# Designing a minibinder against a DUF4911 domain-containing protein

The binder covers a mostly helical face of a DUF4911 domain-containing protein from the Cyanobacteriota/Melainabacteria group. Aromatic and aliphatic side chains lie beside polar and charged ones on this surface. All structures and binding effects described here are computed, and none is measured.

Target sequence: MDSFEVFLRVRKEDIVFICPYFEAFAGLVAIRTPKPEAGDFATIKLMISPDFKEDFNQLLASLKRKLNFEITEPPQA

Starting binder, 91 residues: MSAKMRRDKKIIKKVMKEAEKLAKEGKSPSEIVKTVVSLLKKNGISEEDVKTVKIMLTAVAKKLEASGKSPESMLEELRKALAFVALAANN

Folding the sequences together gives this model.
Amino acid sequence: MDSFEVFLRVRKEDIVFICPYFEAFAGLVAIRTPKPEAGDFATIKLMISPDFKEDFNQLLASLKRKLNFEITEPPQA
Amino acid sequence: MSAKMRRDKKIIKKVMKEAEKLAKEGKSPSEIVKTVVSLLKKNGISEEDVKTVKIMLTAVAKKLEASGKSPESMLEELRKALAFVALAANN
């Protein structure tokens, strides 16, 4: 069963809300911490179980109504 | 701060107090979730936010019950979920 990945470009100030929001779902969503970047933004990688896809999409859409971040995906290799 | 955001924060305080009472009474995390969701709906929290909190807390309750942790452990996760409700909506 293949997980899928979502990348978020977030304001560093919002990490205190974004990371705990998804940490409740350990085992269904995995979070990689932001790598050090200069400036006000960081990238968060989320890896999501396919079985959680519908709930995850709802949770992500709900969070985006509250916080300003970008949902990015890596280009195809 | 908007009038809606201030009202939501008052509702969140009431809900948190009730959840603390239920935890002290030994209610399970799942029972606490049901009561919290019901109180948020009764007090006029948006259906979108209530649905999100229900998803969050249901997953947390399952994890805590499987681990055998006390109902007080639910309170920290509840504060995190209710902090989501307190956030201002994005334009």

The binder meets the target through helix 3, helix 4 and the loop that follows. Each candidate makes one change to the reference, the best design so far.

## F84→M

Binder F84, on helix 4, rests against target Y21, S62, L63 and K66. With methionine here, predicted binding is weaker than in the reference, so the starting design stays. The candidate cannot be placed reliably on the target. A flexible chain may fill this site less well than a flat ring.

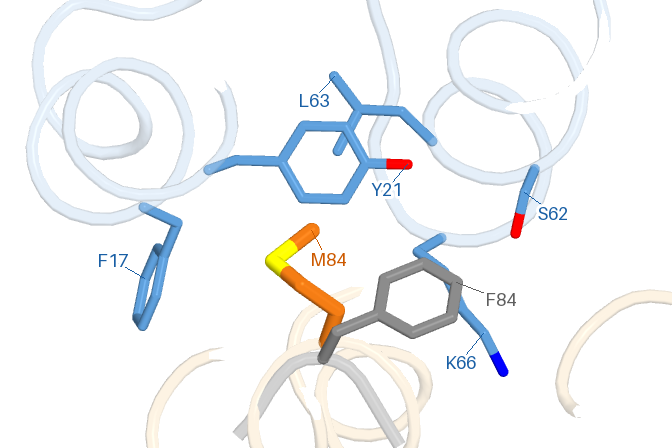
F84→M, with the old side chain in gray, the new one in orange, and target F17, Y21, S62, L63 and K66 in blue. In every panel, a dashed line is a polar contact in that particular model; the discussion ignores those that don't recur across predictions.

## F84→Y

Tyrosine adds a hydroxyl to the same ring, amid target Y21, S62, L63 and K66. The binding prediction for F84→Y is a loss, and phenylalanine stays. The modelled placement is too uncertain to show why, though the hydroxyl may lack room or a hydrogen-bond partner.

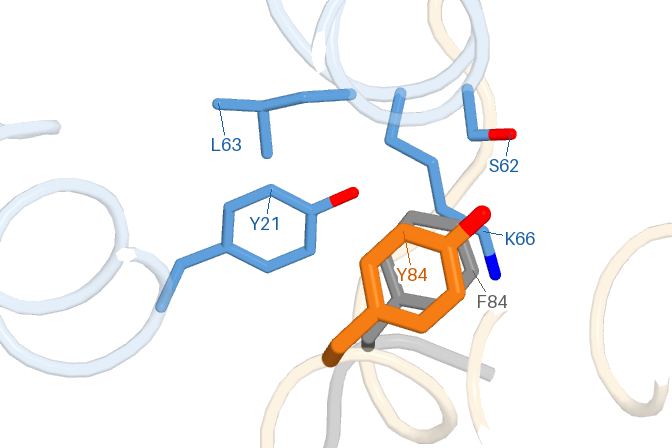
F84→Y with target Y21, S62, L63 and K66.

## L87→I

Binder L87, in the loop, touches target F17, K66 and L67, and its backbone hydrogen-bonds to K66. As far as predicted binding goes, L87→I is detrimental, and it is dropped. No dependable arrangement emerges for the complex. Since the side chains are isomers, shape probably matters: isoleucine branches closer to the backbone.

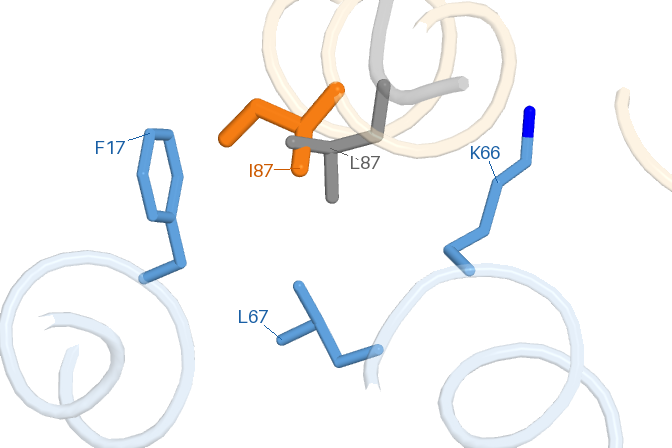
L87→I, laid onto the reference pose, with target F17, K66 and L67.

## K80→I

Binder K80, on helix 4, only grazes target P20. Binding of the K80→I candidate is computed to be stronger than that of the reference, and the change is carried forward.

I80 settles against target P20, whose nonpolar ring probably suits a hydrocarbon better than a charged side chain. Elsewhere, binder K63 gains a hydrogen bond to the backbone of target A24, while binder V60 loses its contact with that residue.

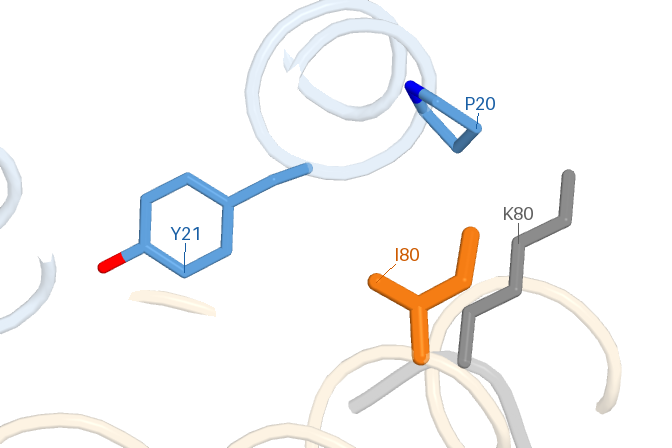
K80→I with target P20 and Y21.

## I55→H

Binder I55, on helix 3, lies against target D55, Q58 and L59. With histidine in its place, binding is expected to decrease sharply, so isoleucine stays. The new contacts cannot be assigned with confidence. A polar ring may be a poor partner for target L59 and the carbon portions of its neighbors.

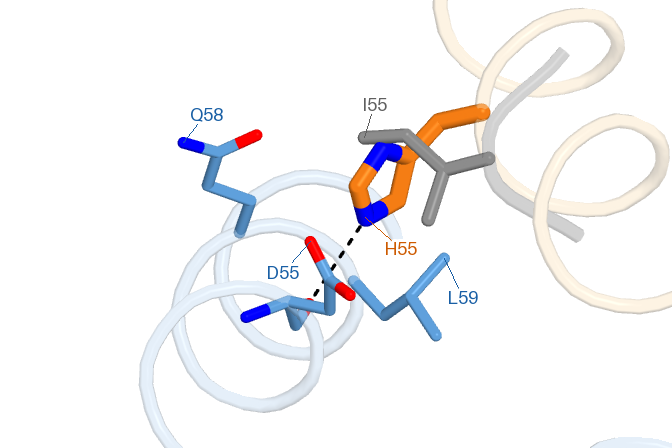
Binder I55→H with target D55, Q58 and L59.

## F84→M alongside I80

In the reference containing I80, binder F84 touches target Y21, S62, L63 and K66, and its backbone hydrogen-bonds to K66. In the methionine candidate, predicted binding is far weaker, and the change is discarded.

M84 keeps the hydrogen bond and reaches target F17, but leaves S62. Binder K63 loses its bond to target A24, and binder L87 loses target L67. Binder N90 trades packing against target K66 for a bond to its backbone. The ring may therefore help seat the wider interface.

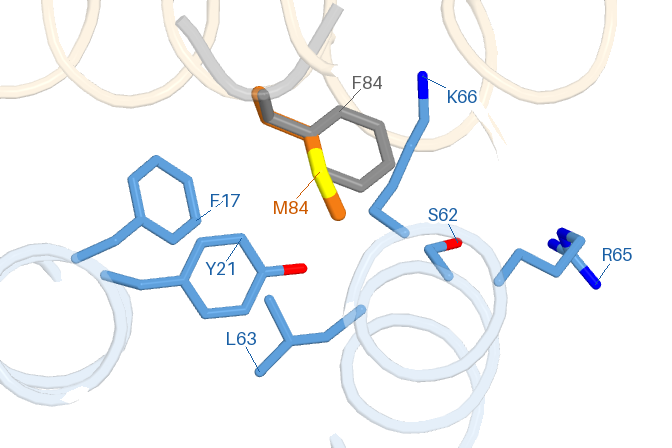
F84→M with target F17, Y21, S62, L63, R65 and K66.

## L64→I

Binder L64, on helix 3, has no lasting contact with the target. The binding prediction for L64→I is essentially no change, and the reference stands. I64 also stays clear of the target, which probably explains why this conservative swap matters little.

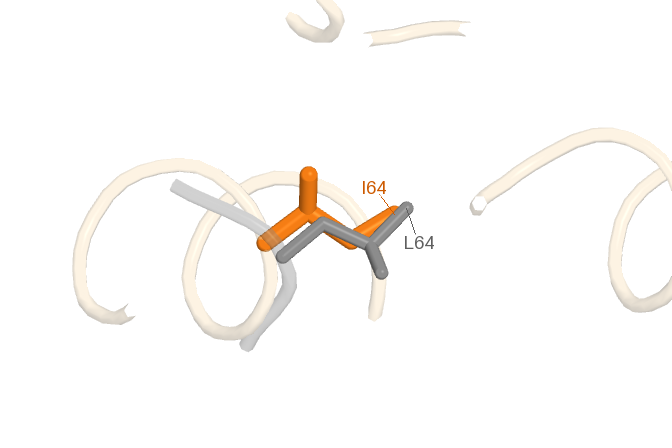
Binder L64→I, with no target residue close enough to be drawn.

## F84→V

Valine replaces the binder ring that sits among target Y21, S62, L63 and K66. For predicted binding, F84→V is strongly detrimental, and it is set aside. The candidate has no trustworthy docked position. Valine is probably too short to span the site, and it is also less suited to helices.

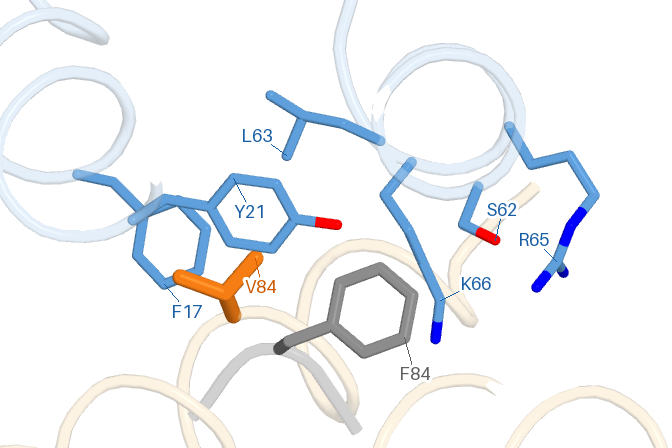
F84→V, laid onto the reference pose, with target F17, Y21, S62, L63, R65 and K66.

## M56→F

Binder M56, on helix 3, contacts target Y21 and F25. Modelled binding of the M56→F candidate is stronger, making it the new reference.

F56 keeps both partners and adds target A24 and L59. A rigid phenyl ring seems to fill this aromatic, hydrophobic patch more completely than the slender methionine.

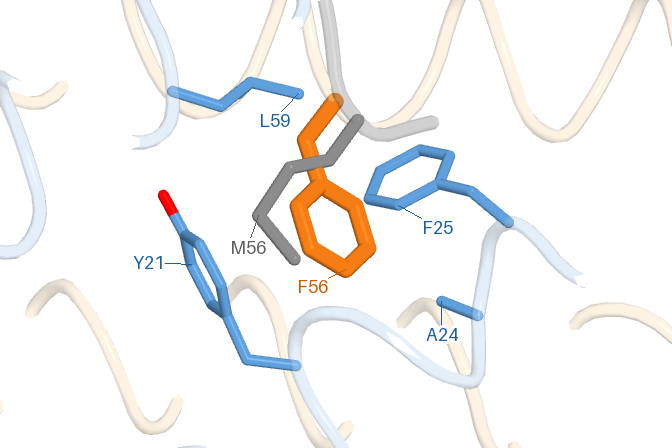
M56→F with target Y21, A24, F25 and L59.

## F84→M alongside I80 and F56

With F56 in place, binder F84 still meets target Y21, S62, L63 and K66. Once it becomes methionine, binding is expected to fall far below the reference, so F84 remains.

M84 touches only target F17 and K66, and the backbones of binder residues 84 and 85 lose their hydrogen bonds to K66. Better packing on helix 3 apparently cannot make up for the missing ring.

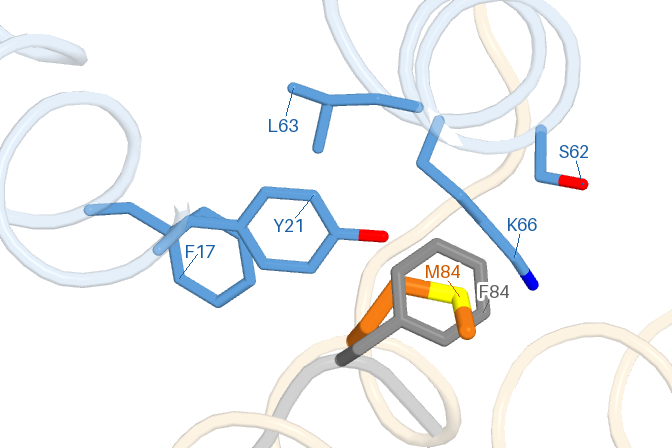
F84→M with target F17, Y21, S62, L63 and K66.

## A89→D

Binder A89, in the loop, makes only glancing contact with target R65 and K66. In the A89→D candidate, predicted binding is stronger than in the reference, and the change is kept.

D89 forms salt bridges with both residues and leans on K66. Binder N90 gains hydrogen bonds to the backbone of target K64 and L67, while binder F84 and V85 lose their backbone bonds to target K66. Pairing a negative charge with this basic patch probably outweighs those losses.

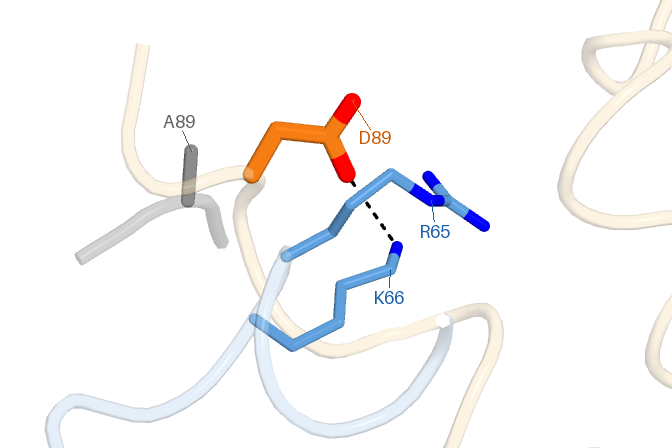
A89→D with target R65 and K66.

## F56→W

Binder F56 nestles among target Y21, A24, F25 and L59. The computed verdict on F56→W is a loss of binding, and F56 stays.

W56 touches target P20 and Y21, giving up the other partners. Along helix 3, binder T52 loses its hydrogen bond and packing with target S62, and binder I55 exchanges target D55 for F25. Binder A59 reaches target A24, and binder K63 bonds to the backbone of target E23. This rearrangement suggests that the larger ring displaces the helix.

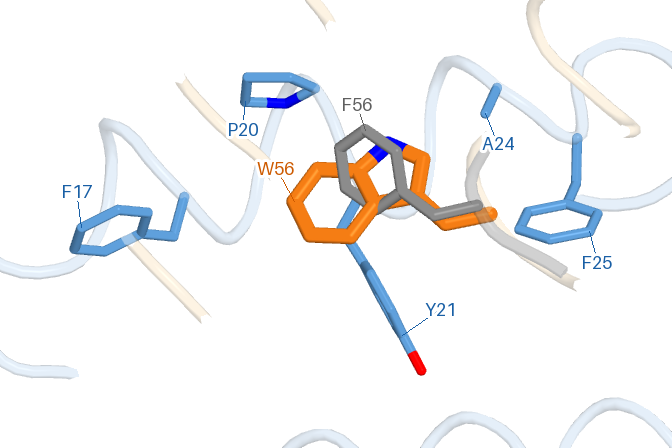
F56→W, with the old binder laid onto the new pose, beside target F17, P20, Y21, A24 and F25.

## E77→M

Binder E77, on helix 4, rests on target A24. As far as modelled binding goes, E77→M is detrimental, and glutamate is retained. M77 touches the same residue, so the contacts do not explain the result.

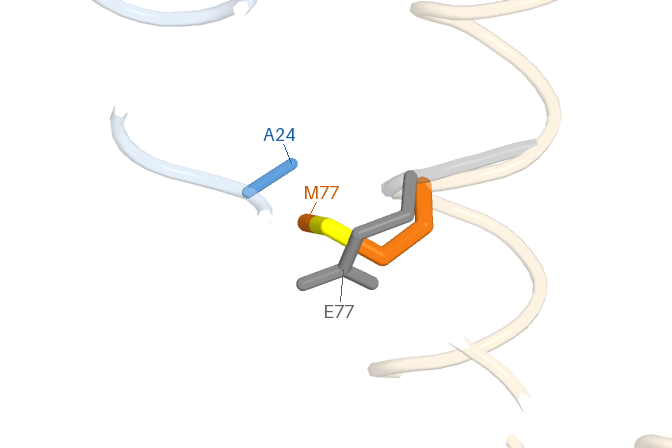
E77→M with target A24.

## E48→D

Binder E48, on helix 3, lies along target R65 and forms a salt bridge with it. Predicted binding of the E48→D candidate is about on par with the reference, which keeps E48.

D48 loses the salt bridge but still touches target R65, which now hydrogen-bonds to the D48 backbone and to binder T52. These bonds may compensate for the shorter reach.

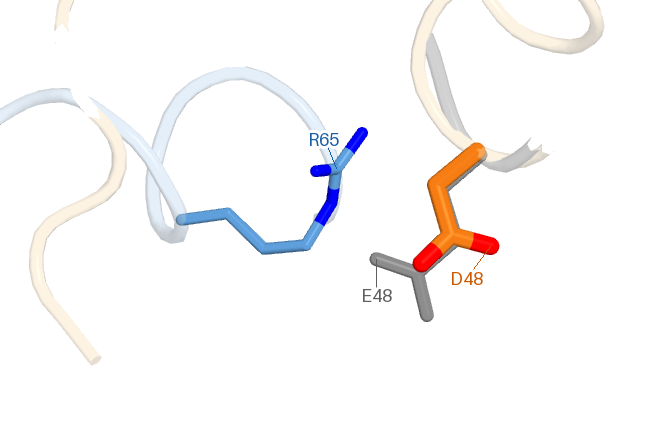
E48→D with target R65.

## A59→L

Binder A59, on helix 3, sits against target F25 and F52. With leucine here, binding is expected to decrease greatly, and alanine stays.

The leucine keeps target F25, loses F52 and reaches target D55 and L59, both of which binder I55 gives up. In the loop, binder L87 loses target L67, while binder N90 gains packing with target N68. The added bulk appears to crowd out a useful neighbor.

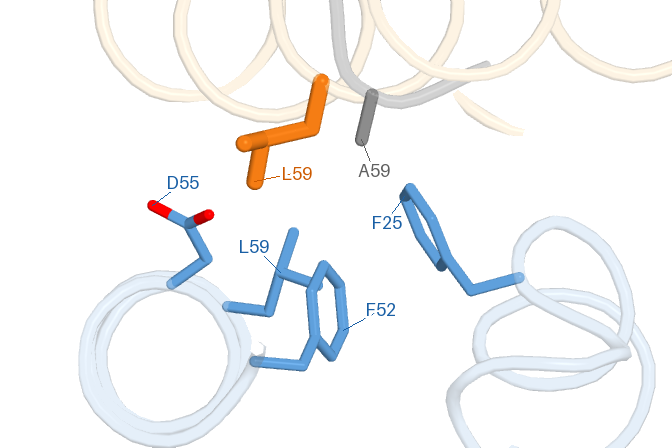
Binder A59→L with target F25, F52, D55 and L59.

## A83→G

Binder A83, on helix 4, sets its methyl group against target F17. The binding prediction for A83→G is roughly no change, and the reference keeps alanine. G83 scarcely reaches F17, which suggests that this small contact contributes little.

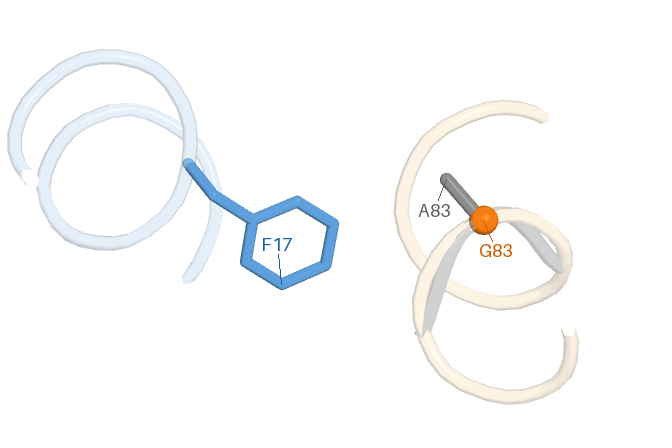
A83→G with target F17.

## K63→E

Binder K63, on helix 3, hydrogen-bonds to the backbone of target A24 and A26. For predicted binding, K63→E is about neutral, and it is not adopted.

E63 loses those bonds and only brushes target L28. Binder F84 regains its backbone bond to target K66, while binder N90 loses its bond to target K64. The lysine's bonds may be worth little in competition with water, or the shifts elsewhere may offset their loss.

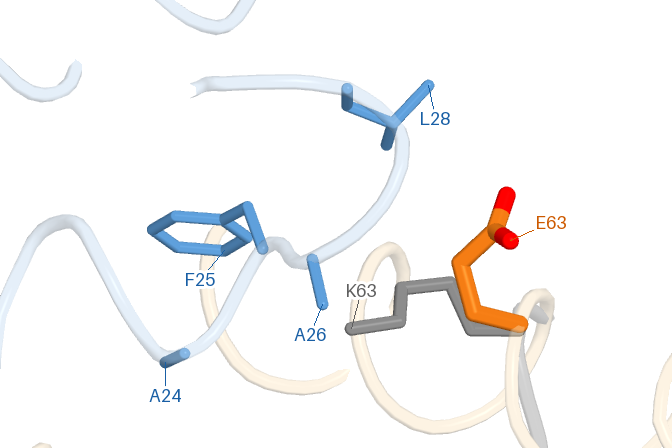
Binder K63→E with target A24, F25, A26 and L28.

## M56→F/K80→I/A89→D

The best design carries M56→F/K80→I/A89→D. It is predicted to bind far better than the starting design, and its interface is modelled with confidence.

Final sequence: MSAKMRRDKKIIKKVMKEAEKLAKEGKSPSEIVKTVVSLLKKNGISEEDVKTVKIFLTAVAKKLEASGKSPESMLEELRIALAFVALADNN

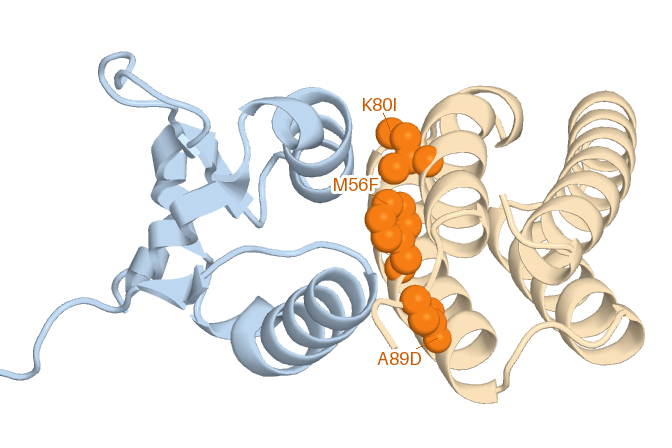
The whole final complex, with the target in pale blue, the binder in pale orange, and the side chains that differ from the start as orange spheres.

## What the target wants from a binder

The predictions favor a closely fitted hydrophobic center. Phenylalanine suits binder position 84, among target F17, Y21, S62, L63 and K66, and position 56, against target Y21, A24, F25 and L59. Around these rings, the binder fares best with isoleucine at 55 and 80, leucine at 87 and a small alanine at 59.

At the basic edge formed by target R65 and K66, the predictions favor acidic partners. Aspartate at binder position 89 joins E48 and D49 there, and either acid serves at 48. Binder T52 and N90 supply hydrogen bonds, though neither is varied. The binder changes L64→I, A83→G and K63→E make little predicted difference.

The predictions argue against methionine, tyrosine or valine at binder position 84, histidine at 55, isoleucine at 87 and methionine at 77. They also disfavor the extra bulk of tryptophan at 56 and leucine at 59. Hydrophobic side chains appear to help where they fit without displacing their neighbors.